The binder covered a surface made of two groups of helices and the beta strands between them. This surface belonged to an AAA-type ATPase core domain-containing protein from poplar (Populus), and the sequence used may be just one domain of it. Every structure and every outcome described here was computed, and none was measured.

Target sequence: MNAEEYYRNSSKKWKRCYLIYGPPGTGKSSLTAAMANHLKYDIYDLDVSEFDNNPDYLERWLIPGLPSRTVVVVEDIDCTIKPQNQGEKKVKVSDILKQLRLCAGDGQIVVFTTNHIDMLDPELLTPDLMNMHIHMPYCTISAFNQIAFNYFNISHHILFEEIEGLIKKVGVTLAEISGELLKSSDAEVSLQGLIKFLHNKIAEYDKFKA

The starting design, a 75-residue minibinder: SRRRRGGASKYLSKKEQKIYALSMTDVKRYLEATLEELEEDEDDDEDEEEREERKRELRRNIEGTQDFIENLRAD

A model of the two together, with the target as the first chain:
């Protein structure tokens, strides 16, 4: 096997590195939990602030000690960049990725999250470092209809038009919709509960914008 | 550093996991439709470099979303 084939094989292991991005509260951590639960993997929440405080600990102890069958989560990677230090070594997310790539062998998945993909260093978005991107937008009307069908086996309901109108007015996540619909096995009770939730969320949004 | 030993996974039934898989399918369909629309408008005189960057990001999202769906379906 030549060096190029070796690196492609290493990249295949690394292709289990996801960048999940979208507005705050859109369910990025819930999606990560769904994957880990399905695979029966544990979640390891890696705090990148420890890179700044003790980089030798990170490289010598933490990263080599990461267990297998783990989803390693690094949240808010857009917030790890510190622009105020002159000529100093900043802890780059790309350096963290390279270390995690070396340690993330078989049975590990790495998940990075950000609320602000537009603020990331473009180097991070290259296929060499982050080749799997997942956009987590607010819940769409189509997604709501599919969730309601899956939970209640209904494609139509008198309350759908009101819910769809409310969804257009405020950002709501898939997890929020699912959570409200799971509160009852009775479709009308759950849909009314969802309507109340959406009105409360709109009221909170209007107060914040005011 | 913190370690979670499947704490959040206690609250995700098979039904809830299926909902996330279906939701990701909808996201993928949305992205595919958006890419198709962008490809049909290639005759516009807009900045070609920005359009190509948007197309590349859409393709990355479609691929990443598909891979995630496959992981949610794997035994």
């Amino acid at each position: 096997m030549n060096a190029e084939e070796y690196y492609r094989n290493s990249s295949k292991k690394w292709k289990r590195c996801y960048l999940i991005y979208g507005p705050p509260g859109t369910g990025k951590s819930s999606l990560t939990a769904a994957m880990a639960n399905h695979l029966k993997y544990d979640i390891y929440d890696l705090d990148v602030s420890e890179f700044d405080n003790n980089p030798d600990y990170l490289e010598r102890w933490l990263i080599p000690g990461l267990p297998s069958r783990t989803v390693v989560v690094v949240e808010d990677i857009d917030c790890t960049i510190k622009p105020q230090n002159q000529g100093e070594k900043k802890v780059k997310v790309s350096d963290i990725l390279k270390q995690l790539r070396l340690c993330a062998g078989d049975g590990q998945i790495v998940v990075f999250t950000t609320n602000h993909i537009d603020m990331l260093d473009p180097e991070l978005l290259t296929p060499d470092l982050m080749n799997m991107h997942i956009h987590m937008p607010y819940c769409t009307i189509s997604a709501f209809n599919q969730i309601a069908f899956n939970y209640f086996n209904i494609s139509h309901h008198i309350l759908f038009e009101e819910i769809e109108g409310l969804i257009k007015k405020v950002g709501v996540t898939l997890a929020e919709i699912s959570g409200e619909l799971l509160k009852s096995s009775d479709a009308e009770v759950s849909l009314q509960g969802l309507i109340k939730f959406l009105h409360n969320k709109i009221a909170e949004y209007d107060k914040f914008k005011a | 550093s913190r370690r979670r030993r499947g704490g959040a996974s206690k609250y995700l039934s098979k039904k809830e996991q299926k909902i996330y898989a279906l939701s990701m399918t909808d996201v993928k369909r949305y992205l595919e439709a958006t890419l198709e629309e962008l490809e049909e408008d290639e005759d516009d005189d807009e900045d070609e470099e920005e359009r190509e960057e948007r197309k590349r990001e859409l393709r990355r999202n479609i691929e990443g979303t598909q891979d995630f769906i496959e992981n949610l379906r794997a035994d």

The starting design could not be placed on the target with confidence. Each variant was made from the best design so far, the incumbent, and compared with it.

## Variant 1: R73Q

Variant R73Q behaved as an improved binder in the predictions. Position 73 lay at the end of the binder's second helix, and the new glutamine only grazed the target's H38. With no reliable model of the starting complex, the arginine's contacts were unknown. Removing a long, positively charged side chain may have suited this edge of the site, but so light a touch did not explain the gain. R73Q was carried forward.

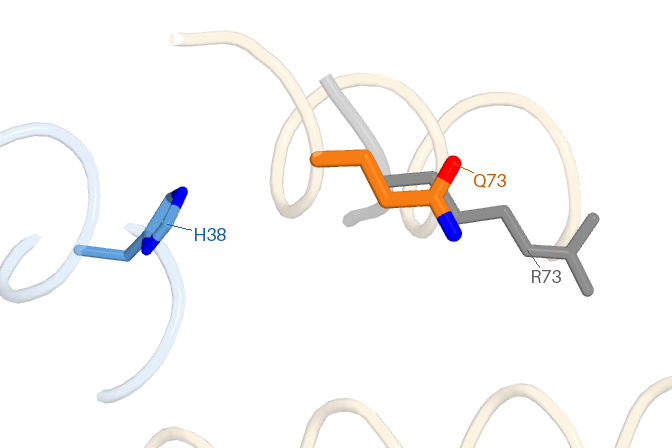
R73Q beside the target's H38, with the old side chain in gray, the new one in orange and target residues in blue. Throughout, dashed lines are the polar contacts of just the one model drawn; the text counts only contacts that most of the models share.

## Variant 2: S23H

The S23H substitution was predicted to reduce affinity for the target sharply. S23, in the binder's first helix, had rested against the target's A175, and the histidine variant had no dependable docked position. Serine against alanine allows two backbones to approach closely, so an imidazole ring probably needed more room than was available. Serine stayed.

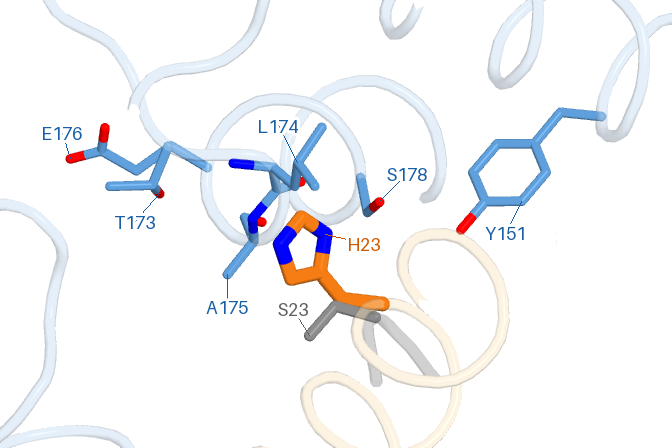
S23H, with the variant laid onto the earlier design's pose, near the target's Y151, L174, A175 and S178.

## Variant 3: D26L

Swapped into the incumbent, the D26L change impaired predicted binding. The aspartate, also in the first helix, had leaned on the target's Y151 and hydrogen-bonded to it. Leucine is similar in shape but cannot accept a hydrogen bond from a tyrosine hydroxyl. The variant's placement was uncertain, so loss of that bond was a likely cause that could not be confirmed. The change was dropped.

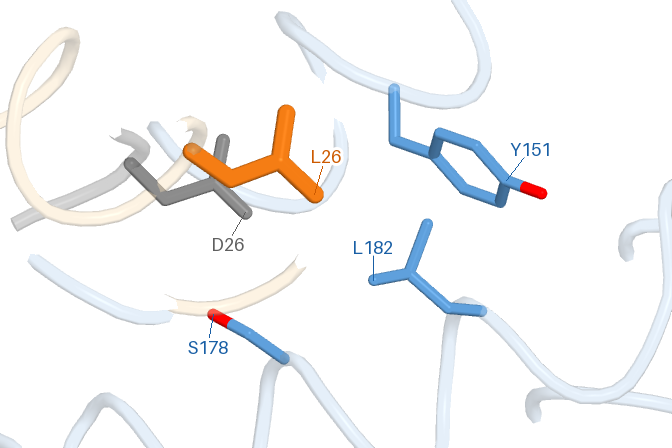
D26L with the target's Y151, S178 and L182.

## Variant 4: L12Y and D67N

The L12Y, D67N variant probably bound less strongly, according to the modelling, and no reliable complex emerged. L12, in the loop before the binder's first helix, had lain against the target's A33 and A34. D67, in the second helix, had hydrogen-bonded to the target's Y18 and contacted its M132.

Tyrosine put a larger side chain with a polar tip at a small nonpolar patch, while asparagine removed a charge and may have weakened the hydrogen bond. Either could have been responsible, and neither was kept.

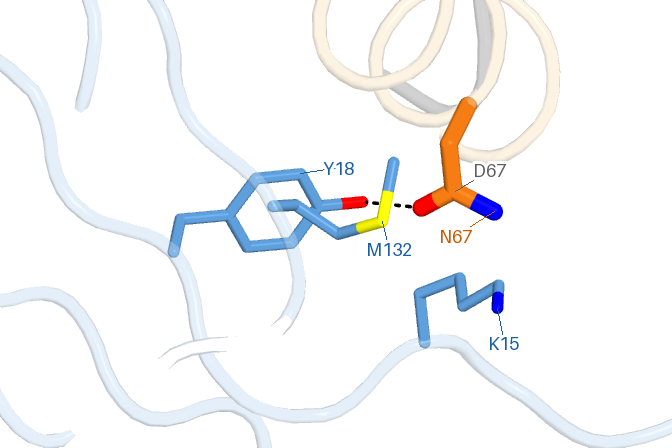
D67N with the target's K15, Y18 and M132.

## Variant 5: G64F

Variant G64F behaved as a compromised binder in the calculations. G64, in the binder's second helix, had just brushed the target's strand residues Y18, M132, H133 and I134. With phenylalanine there, the binder could no longer be positioned convincingly. Glycine usually destabilizes a helix, but here its lack of a side chain probably let the helix lie close to the strands, where a ring would have crowded them. Glycine was retained.

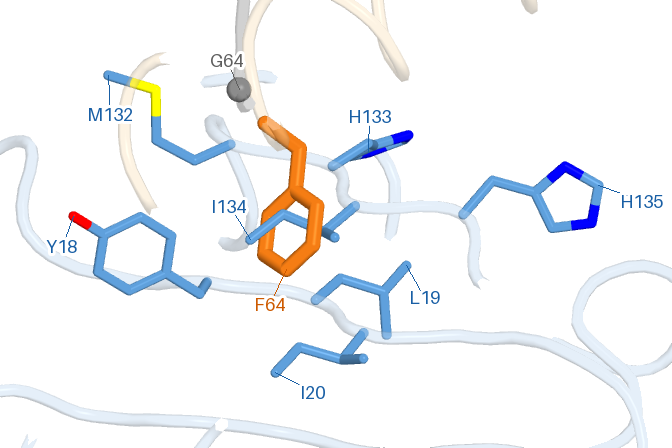
G64F, with the variant laid onto the earlier design's pose, near the target's Y18, I20, M132, H133 and I134.

## Variant 6: Y30F and E57Q

Together, the Y30F and E57Q substitutions greatly reduced predicted affinity and left the binding mode unresolved. Y30, in the binder's first helix, had made glancing contact with the target's S142 and Q146. E57, in the second helix, had hydrogen-bonded to the target's Y21.

Both changes looked conservative, yet one removed a hydroxyl next to polar residues and the other replaced a carboxylate with a weaker, neutral acceptor. Their effects could not be separated, and both were discarded.

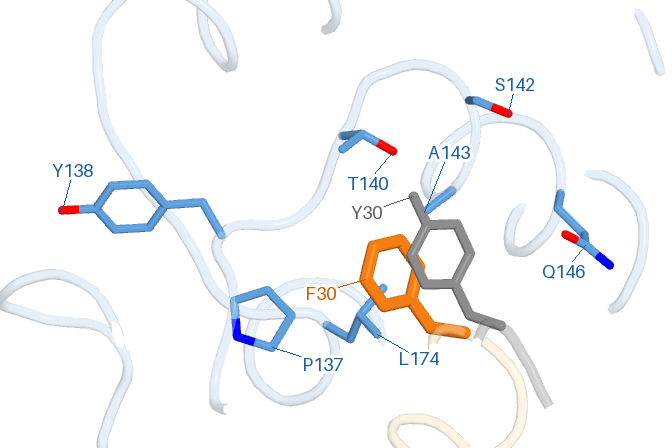
Y30F among target residues including P137, S142, A143 and Q146.

## Variant 7: R4A and E57F

Swapped into the incumbent, R4A and E57F severely impaired modelled binding. R4, in the binder's N-terminal loop, had only skimmed the target's Y44, whereas E57 had supplied the hydrogen bond to the target's Y21. Phenylalanine could not make that bond, and alanine removed a positive charge from the tail. Without a trustworthy structure, this variant did not reveal which loss mattered more. The incumbent stood.

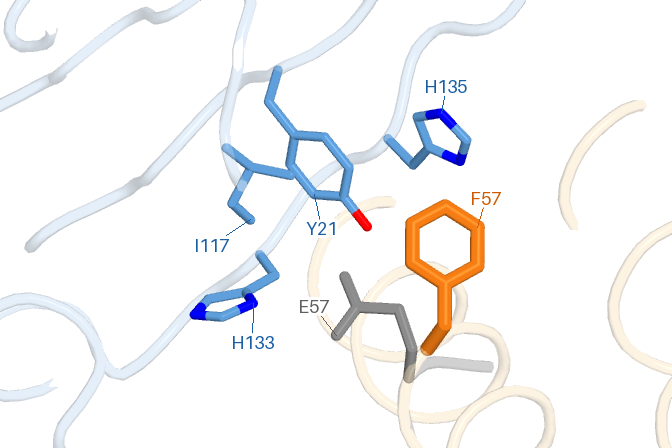
E57F, with the double variant laid onto the earlier design's pose, near the target's Y21, I117, H133 and H135.

## Variant 8: E57F

The E57F variant was predicted to bind less strongly, and it too lacked a settled pose. This variant isolated position 57 and suggested that an aromatic ring was no substitute for a carboxylate bonded to the target's Y21. The loss was smaller than with R4A included, hinting that the binder's R4 contributed more than its faint contact implied. Glutamate remained.

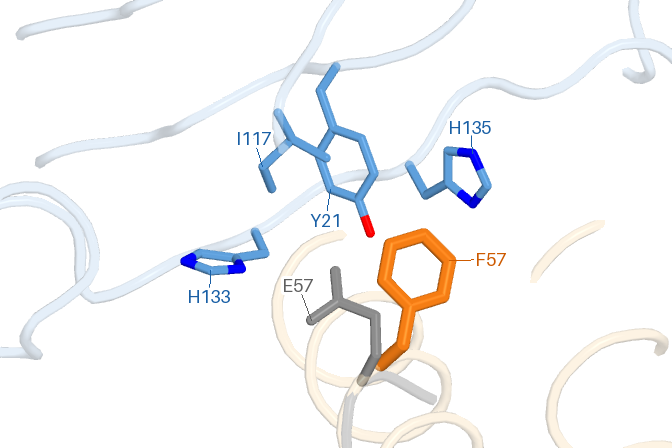
E57F as a single change, laid onto the earlier design's pose, near the target's Y21, I117, H133 and H135.

## Variant 9: L22N and E57A

Variant L22N, E57A behaved as a weaker binder in the models, which could not agree on a convincing placement. L22, in the binder's first helix, had made a nonpolar contact with the target's L182, a role poorly suited to asparagine. Alanine at 57 again removed the partner of the target's Y21.

Blame could not be divided, and neither change was kept. Still, designs with glutamine, phenylalanine or alanine at 57 had all fared worse, which pointed more toward a need for the carboxylate than toward a problem of size.

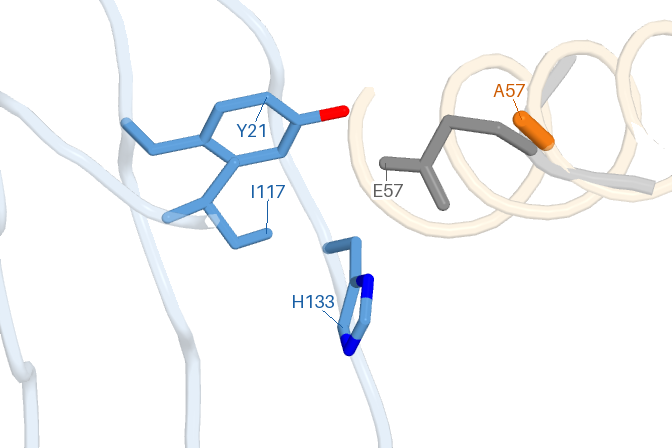
E57A, with the variant laid onto the earlier design's pose, near the target's Y21, I117 and H133.

## Variant 10: N71E

The N71E substitution reduced computed affinity for the target. N71, late in the binder's second helix, had hydrogen-bonded to the target's Y18, and the glutamate variant could not be docked reliably. Glutamate can accept such a bond, but it is longer and charged. It may have overshot its partner or brought charge too near the target's nonpolar M35 and L39. Asparagine stayed.

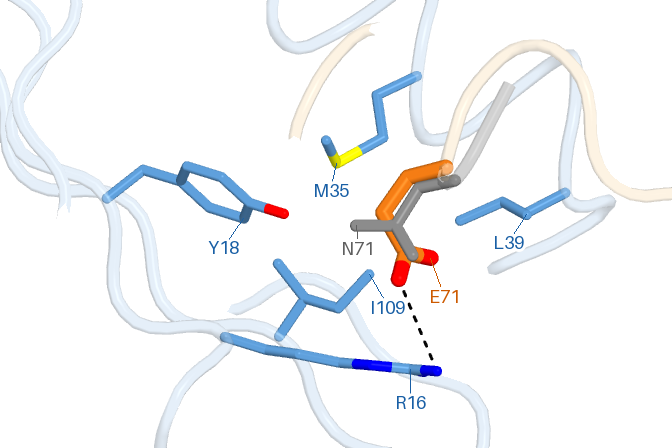
N71E with the target's R16, Y18, M35, L39 and I109.

## Variant 11: L12F and V27F

Swapped into the incumbent, L12F and V27F boosted predicted binding. In the binder's loop, F12 kept leucine's contacts with the target's A33 and A34, reached its S30 and N37, and made a backbone hydrogen bond to N37. In the first helix, V27 had contacted only the target's L174, while F27 also extended to H135 and P137. The ring plausibly filled space that valine had left empty.

Elsewhere, the binder's Q17 hydrogen-bonded to the backbone of the target's A34, and the binder's S23 and M24 met the target's L174 and I134, respectively. Neither change could be credited alone, and both entered the incumbent.

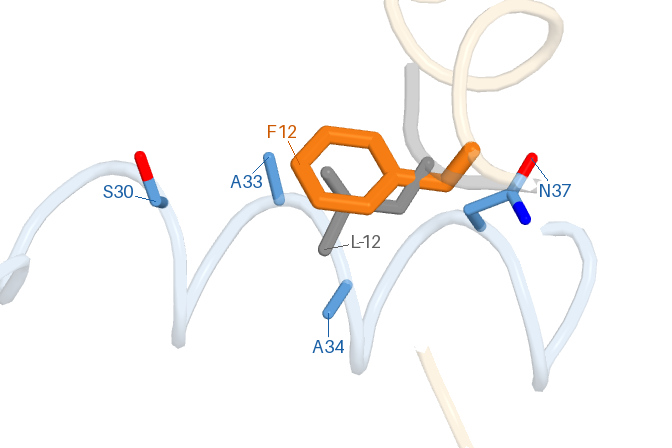
L12F with the target's S30, A33, A34 and N37.

## Variant 12: A74L

The A74L variant probably bound less strongly, judging by the prediction. A74, in the binder's C-terminal loop, had made a backbone hydrogen bond to the target's H38, but leucine held no lasting contact with the target. The binder's N71 also lost touch with the target's L39, and its M24 with I134.

At the other terminus, the binder's S1 replaced R2 against the target's Y44 and hydrogen-bonded to D47 and E50, evidently without compensating. A bulky nonpolar group may have unseated the C-terminal end. Alanine was retained.

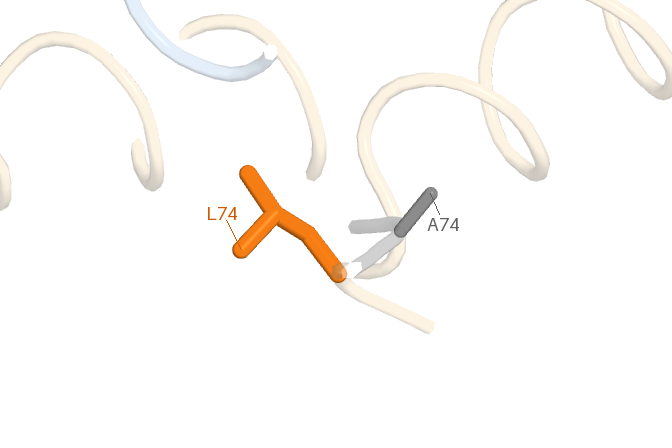
A74L, with the old binder laid onto the new pose and no target residue close enough to be drawn.

## Variant 13: A74T

Variant A74T behaved, in the predictions, as a binder about equivalent to the incumbent. Threonine gave up the backbone hydrogen bond but stayed against the target's H38, and the binder's N-terminus rearranged as it had with leucine. The comparison suggested that this particular bond was dispensable as long as a modest side chain kept the end in contact. With no gain, A74T was not adopted.

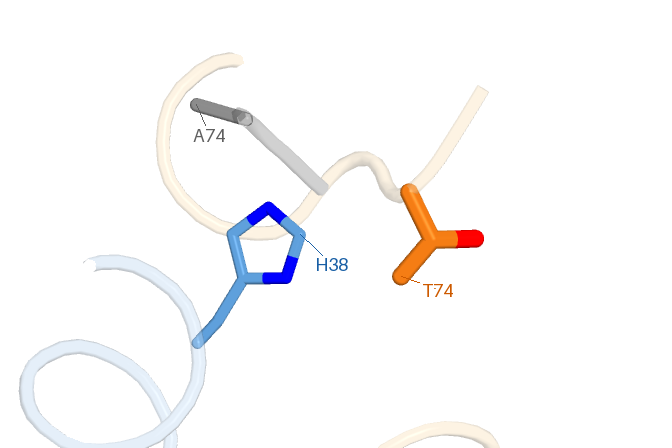
A74T beside the target's H38, with the old binder laid onto the new pose.

## Variant 14: N61I

The N61I substitution was predicted to cause a large drop in affinity. N61, in the binder's second helix, had nestled against the target's H133 and H135, hydrogen-bonding to Y21 and to the backbone of H135. The isoleucine variant yielded no credible complex. An amide can both donate and accept hydrogen bonds, which suits a polar strand edge, whereas isoleucine would probably have covered those groups without satisfying them. Asparagine remained.

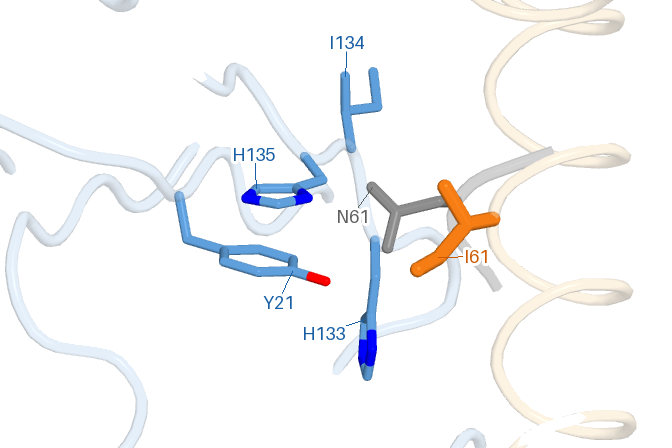
N61I with the target's Y21, H133, I134 and H135.

## Variant 15: I69V

Swapped into the incumbent, the I69V change improved computed binding. Neither isoleucine nor valine at this second-helix position made steady contact with the target. The binder even lost the hydrogen bonds from its F12 to the target's N37 and from its Q17 to A34. The contacts therefore did not explain the gain, although a small adjustment within the binder was conceivable. I69V was carried forward.

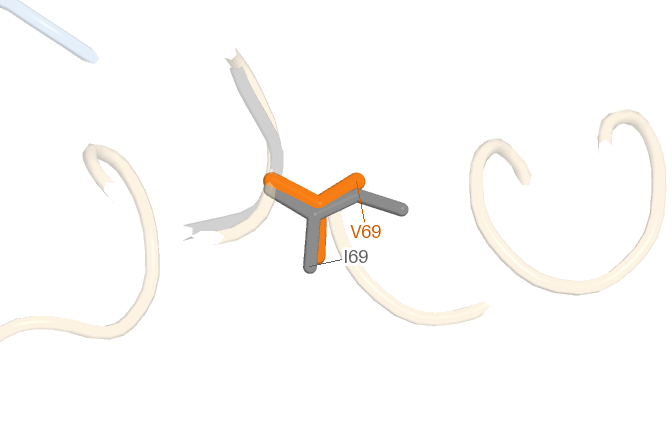
I69V, with no target residue close enough to be drawn.

## Variant 16: F12L

The F12L variant, which restored the original leucine, was expected to bind more strongly. In the incumbent, F12 had lain against the target's A33 and A34. Leucine contacted S30 and A34 and regained the backbone hydrogen bond to N37. The binder's Q17 settled against the target's A34 and N37, and its R5 against D45. These gains came at the expense of the contact from the binder's M24 to the target's I134, a backbone hydrogen bond from R60 to H133, and a salt bridge from D67 to R16.

Leucine may have let the loop sit more comfortably. The result also implied that V27F had driven the gain in variant 11, although I69V had since altered the background. F12L was kept.

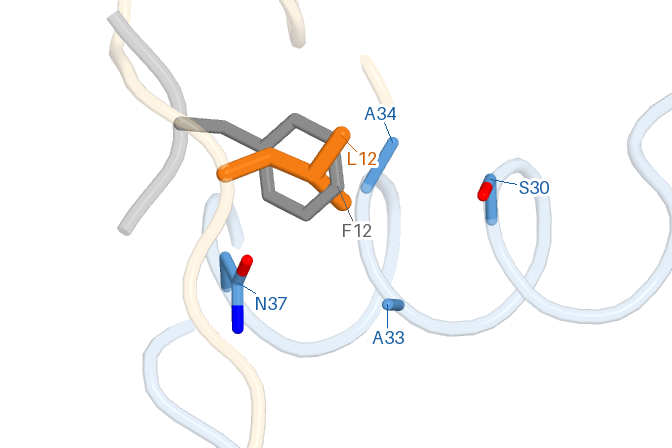
F12L with the target's S30, A33, A34 and N37.

## Variant 17: D26V and R29E

Variant D26V, R29E behaved as a poorer binder in the modelling. The binder's D26 had contacted the target's I147 and Y151 and hydrogen-bonded to Y151 and S178. Valine lost those bonds and lay against Q146, I147 and N150. One helical turn along, R29 had rested on the target's N150, and E29 hydrogen-bonded to it.

The binder gained salt bridges from R4 to the target's D45 and from D67 to R16, plus a contact from Y11 to N37. It lost the contacts from R5 to D45 and from S23 to A175, and the hydrogen bond from Y30 to S142. The two changes were not separated, but the outcome agreed with D26L in suggesting a need for a polar partner at 26. Neither was kept.

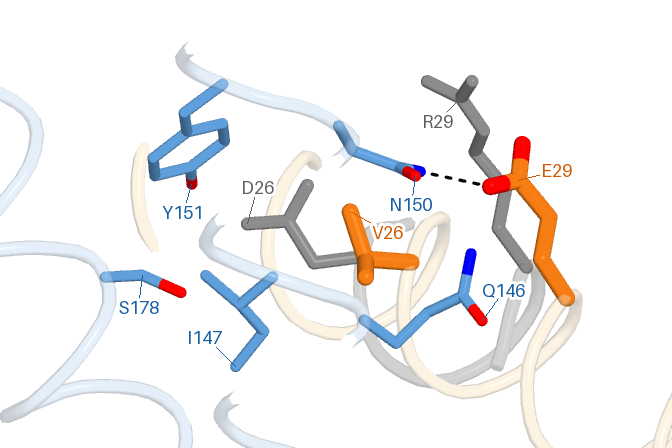
D26V and R29E with the target's Q146, I147, N150, Y151 and S178.

## The resulting design

The best design overall was variant 16, which differed from the start by V27F, I69V and R73Q. It was predicted to bind far better than the starting design, with a confidently modelled interface.

Its sequence: SRRRRGGASKYLSKKEQKIYALSMTDFKRYLEATLEELEEDEDDDEDEEEREERKRELRRNIEGTQDFVENLQAD

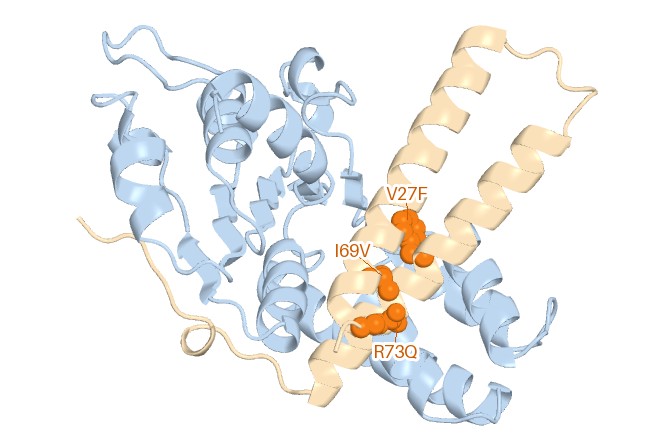
The whole final complex, with the target in pale blue, the binder in pale orange and the side chains that differ from the start as orange spheres.

## What the predictions favored

Along the binder's first helix, the predictions favored a small residue at 23 against the target's A175, an aspartate at 26 bonded to Y151 and S178, and an aromatic ring at 27 reaching H135, P137 and L174. The binder's L22 and Y30 also belonged to this face, but were changed only in pairs. In the preceding loop, leucine was preferred to phenylalanine at 12.

Along the second helix, the predictions favored polar partners for the target's tyrosines: the binder's E57 and N61 for Y21, and its N71 and perhaps D67 for Y18. Glycine suited the close approach at 64, and alanine or threonine suited 74. The binder's Y20, M24, F68 and L72 formed a nonpolar layer over the target's L31, M35 and neighboring residues, though none was varied. Valine at 69 and glutamine at 73 were favored for reasons the contacts left unclear.

The changes to avoid, by these predictions, were added bulk at 23, 64 or 74, glutamate at 71, and above all nonpolar replacements for the hydrogen-bonding side chains at 26, 57 and 61.